User: Which surface of the target, a YgjP-like metallopeptidase domain-containing protein from Gammaproteobacteria, does this nanobody cover?

Target: MFDRRLHALLEQTLWVADEPPLRIQTMQTQWGSCSPNGRITLNPHLVKTPRECIDYVILHELCHIAEHNHSERFYRLLTQVMPHWEKVKARLDGMAALVLSGLPKLDND

Starting nanobody: QVQLVESGGGLVQAGDSLRLSCAASGRYYDIILYGWFRQAPGKERERVASINVVRGTTDYADSVKGRFTISRDNAKRTLYLQMNTLKPEDTAVYYCAALDKNMTQYWGQGTQVTVSS

Expert: It covers target residues L10 to D18, mostly loop, and a largely helical patch including E67, R73, R76, L77 and Q80. Nanobody L33, F37 and R47 gather around target L14, while CDR3 lies against the helical patch. Numbering is sequential along each chain, not by an antibody scheme. All structures and binding effects here come from evaluating computer-modelled interfaces, not from measurement.

User: What happens with D59F, A97L and A98M in the nanobody?

Expert: Predicted binding is sharply reduced. D59 in CDR2 rests against target A17, near the like-charged D18, while both CDR3 alanines graze target L14. Three larger side chains may crowd this loop, but the variant cannot be placed reliably.

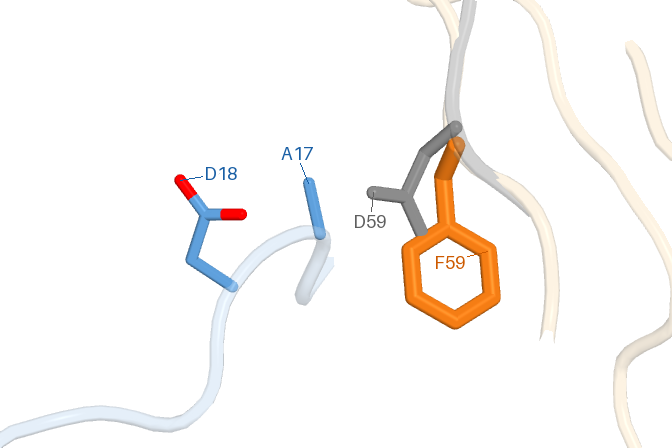
D59F near target A17 and D18, overlaid on the earlier pose, with the old side chain gray, the new orange and target residues blue. The close-ups each come from a single predicted structure, whose polar contacts are dashed; the text follows the consensus of the predictions, so the two can differ.

User: And Y34I with M103I?

Expert: This variant scores far below the start. Y34 in CDR1 hardly meets the target, but M103 in CDR3 nestles against target E67, R73 and L77. Isoleucine branches close to the backbone and may fit there poorly, though no dependable pose emerges to confirm it.

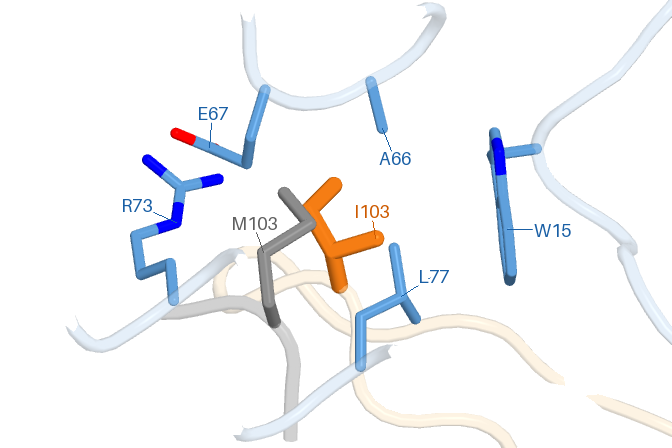
M103I with target W15, A66, E67, R73 and L77.

User: What about L33F and K101W?

Expert: It is expected to be a weaker binder. F33 keeps leucine's contacts with target L14 and W15, and W101 gains a backbone hydrogen bond to target R73. Nanobody R47 and M103 also add contacts, so the contacts don't explain the decline.

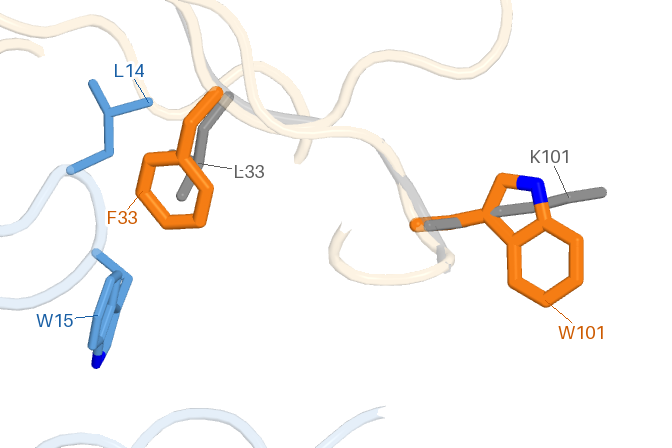
L33F and K101W with target L14 and W15.

User: How do Y34F, D59G and N102P fare?

Expert: Predicted binding drops steeply, and the binding position becomes uncertain. The backbone of nanobody N102 had hydrogen-bonded to target R76. Proline restricts the backbone and glycine loosens it, so either could disturb the fit.

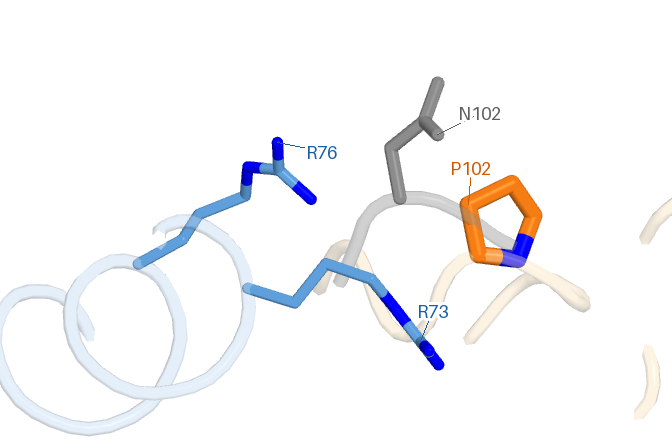
N102P with target R73 and R76.

User: Y34R, G35A and L99V?

Expert: The variant scores far below the start. All three original residues skim target L14, and L99 also brushes target W15 and L77. The mutations might reshape the nanobody's surface opposite that leucine, but there is no trustworthy pose to check.

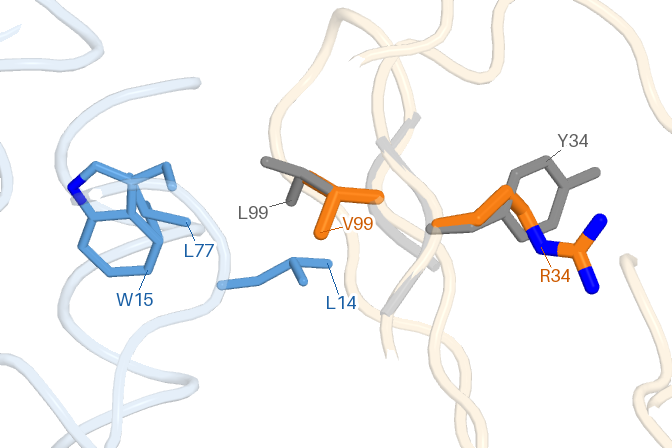
Y34R and L99V overlaid on the earlier pose, with target L14, W15 and L77.

User: What do K101L and Q105E do?

Expert: A much weaker binder is expected, with no settled placement. Nanobody Q105 had a backbone hydrogen bond to target Q80. Glutamate could in principle keep it, but may bring an unwelcome charge near the greasy target L77.

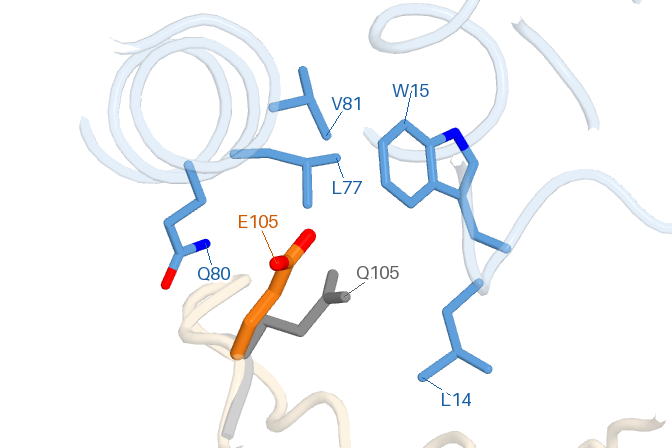
Q105E overlaid on the earlier pose, with target L14, W15, L77, Q80 and V81.

User: And T57R with M103L?

Expert: Predicted binding is improved, making this the best design so far. T57 in CDR2 had no steady contact, whereas the long, positive arginine forms a salt bridge with target D18. L103 trades target E67 for A66 while keeping R73, L77 and the backbone bond to Q80. Nanobody Q105 also settles against target L77. Either mutation could account for the gain, and both carry forward.

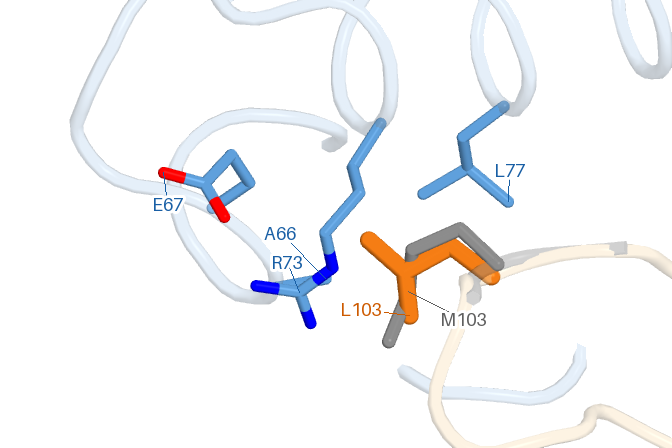
M103L with target A66, E67, R73 and L77.

User: On that design, what about A98L and N102G?

Expert: It scores far below the best design so far and lacks a reliable pose. Nanobody A98 only grazed target L14, and N102 bonded to target R76 through its backbone. Glycine might leave that part of CDR3 too flexible.

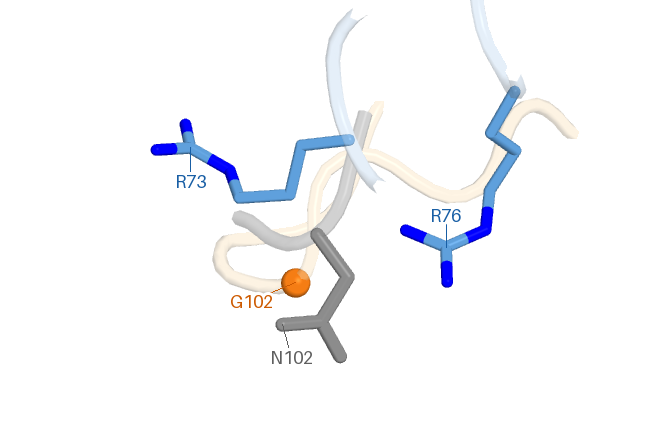
N102G overlaid on the earlier pose, with target R73 and R76.

User: D59A, K101E and L103Y?

Expert: Predicted binding is greatly reduced. Alanine removes a negative charge near target D18, and glutamate puts one near target R73, both sensible on paper. Tyrosine may be too large for L103's place among target A66, R73 and L77, though the modelled pose is too uncertain to tell.

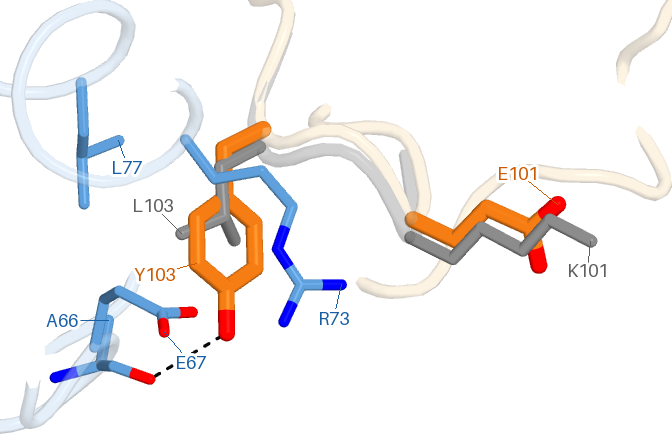
L103Y and K101E with target A66, E67, R73 and L77.

User: How about Y34N and R57Q?

Expert: This is expected to be a far weaker binder, with no clear docking position. Neutral glutamine cannot keep the salt bridge to target D18. The starting design docked without that bridge, however, so replacing nanobody Y34 may also matter.

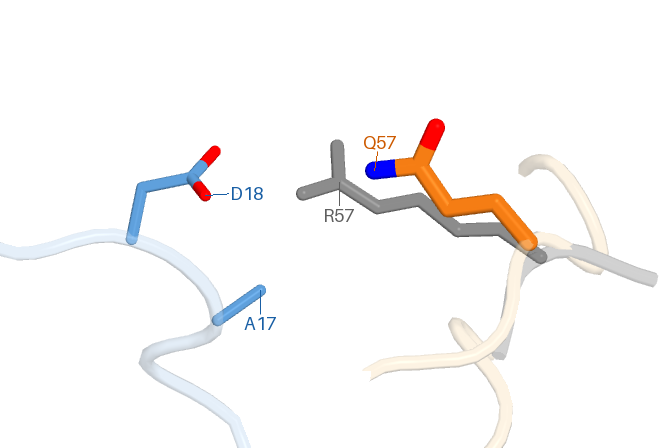
R57Q overlaid on the earlier pose, with target A17 and D18.

User: L33W, G35A and L99I?

Expert: The variant scores well below the best design so far, a large drop. Nanobody L33 lay against target L14 and W15, with G35 and L99 at the edge of L14. Added bulk and altered branching could crowd that spot, but the new arrangement is unresolved.

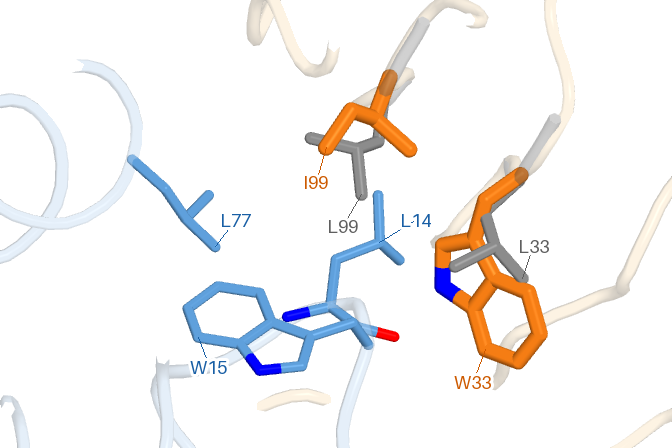
L33W and L99I overlaid on the earlier pose, with target L14, W15 and L77.

User: What about L33Y with A98Y?

Expert: Predicted binding is essentially unchanged, and neither mutation is kept. Y33 still contacts target L14 and W15, Y98 only skims L14, and nanobody Q105 shifts from target L77 to L14. Both positions can evidently hold a ring, so size alone is unlikely to explain the earlier losses involving 98.

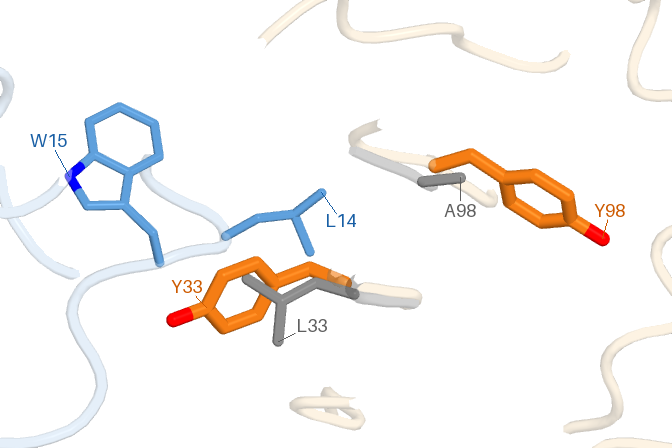
L33Y and A98Y with target L14 and W15.

User: And L33R with L103V?

Expert: A much weaker binder is predicted, without a credible pose. Arginine brings charge to the hydrophobic target L14 and W15, while the shorter valine may not reach target A66 and L77. Either could undermine the packing.

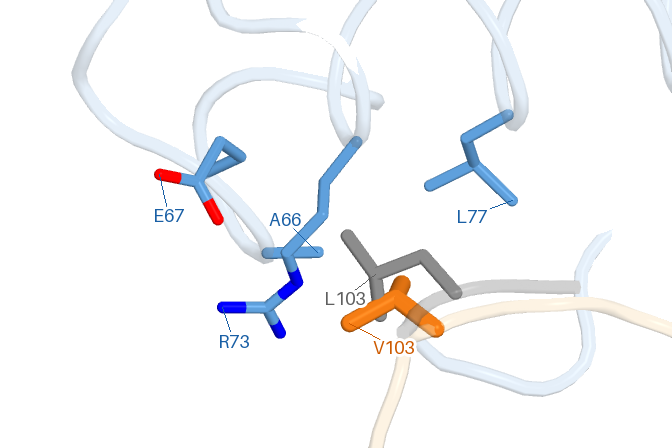
L103V with target A66, E67, R73 and L77.

User: Y34Q and K101A?

Expert: This scores below the best design so far. Q34 grazes target L14 as tyrosine did, and A101 retains the backbone hydrogen bond to target R73. The contacts leave the loss unexplained.

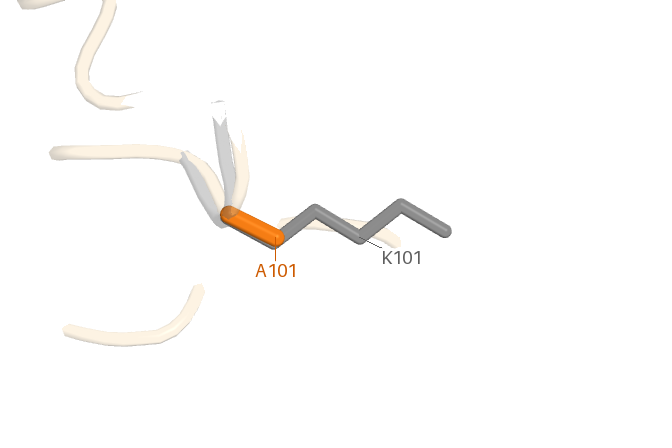
K101A, with no target residue close enough to be drawn.

User: What follows from G35D and D59S?

Expert: Predicted binding is heavily reduced, and the placement is doubtful. Serine removes the like-charge pairing with target D18, but aspartate at 35 puts a charge beside target L14 where there was no side chain, which may cost more.

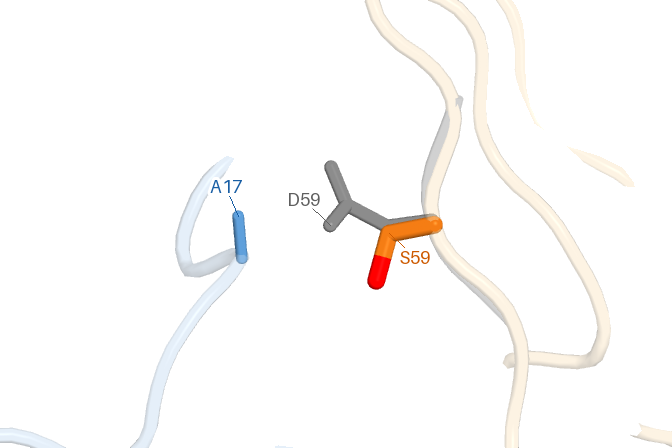
D59S overlaid on the earlier pose, with target A17.

User: How about N102E, T104I and Q105I?

Expert: The variant is expected to be a stronger binder and becomes the best design so far. E102 keeps the backbone bond to target R76 and adds a salt bridge to it. I104 lies against that same arginine, which threonine hardly reached. I105 preserves the contacts with target L77 and Q80 using a greasier side chain, and nanobody L99 now presses on target L14. Charge pairing and hydrophobic packing plausibly both help, and all three mutations carry forward.

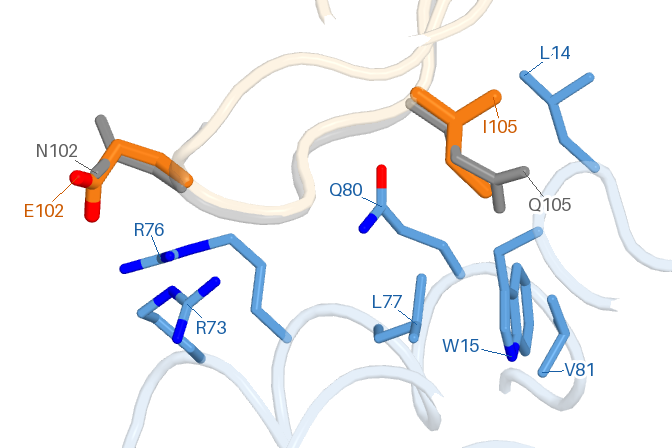
Q105I and N102E with target L14, W15, R73, R76, L77, Q80 and V81.

User: From there, what do L99N and E102N do?

Expert: Predicted binding falls sharply, with no convincing pose. The mutations remove the charge that paired with target R76 and put a polar group against target L14. Earlier designs docked with N102, which casts suspicion on L99N without isolating it.

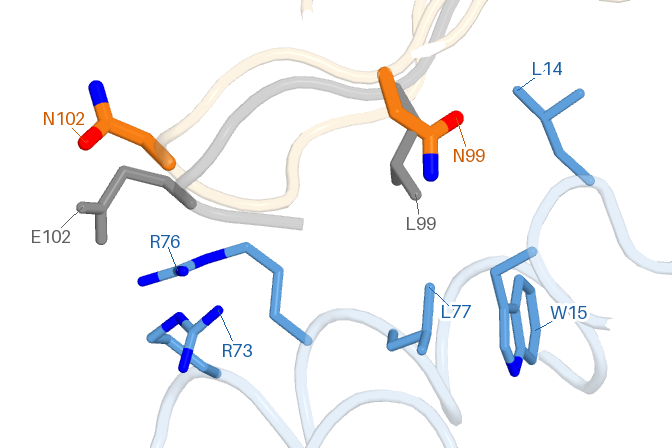
E102N and L99N overlaid on the earlier pose, with target L14, W15, R73, R76 and L77.

User: And S50Y with A98V?

Expert: It scores far below the best design so far. S50 in CDR2 only brushed target L14, whereas tyrosine meets target A17 and hydrogen-bonds to its backbone. V98 still grazes target L14, and nanobody E44 gains a hydrogen bond to target Q12. These added contacts don't account for the drop.

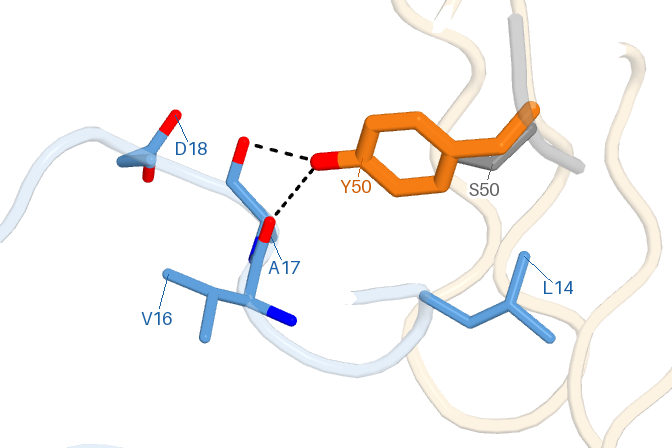
S50Y with target L14, V16, A17 and D18.

User: Which design is best overall?

Expert: The one carrying T57R, N102E, M103L, T104I and Q105I. It scores far above the start, and its interface is predicted with confidence.

Final nanobody: QVQLVESGGGLVQAGDSLRLSCAASGRYYDIILYGWFRQAPGKERERVASINVVRGRTDYADSVKGRFTISRDNAKRTLYLQMNTLKPEDTAVYYCAALDKELIIYWGQGTQVTVSS

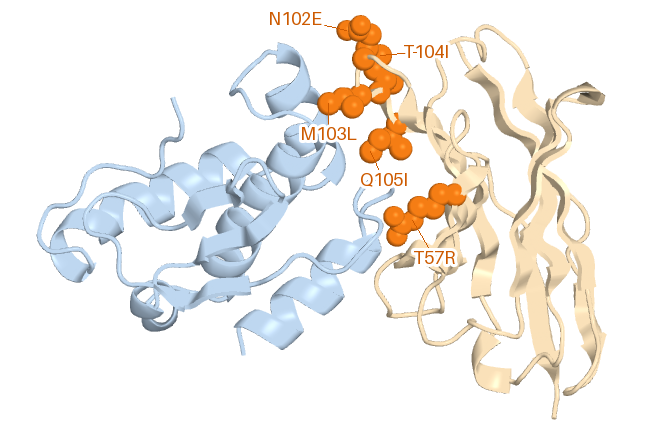
The final complex, with the target pale blue, the nanobody pale orange and the side chains that differ from the start as orange spheres.

User: What does this target want from a binder?

Expert: Along the loop, the predictions favor hydrophobic nanobody residues L33, F37 and L99 around target L14, with R47 hydrogen-bonding to the backbone of target L10, T13 and V16. They also favor opposite charges at two sites: nanobody R57 against target D18, and E102 against target R76. On the helical patch they favor leucine at 103 and isoleucines at 104 and 105, with CDR3's backbone bonding to target R73, R76 and Q80.

They disfavor variants with charged or polar replacements around target L14, proline or glycine at nanobody 102, or isoleucine, valine or tyrosine at 103. Every variant altering nanobody Y34, G35, D59 or K101 also scores lower. Since mutations always come in groups, these are cautions about combinations, and no single substitution is shown to be responsible.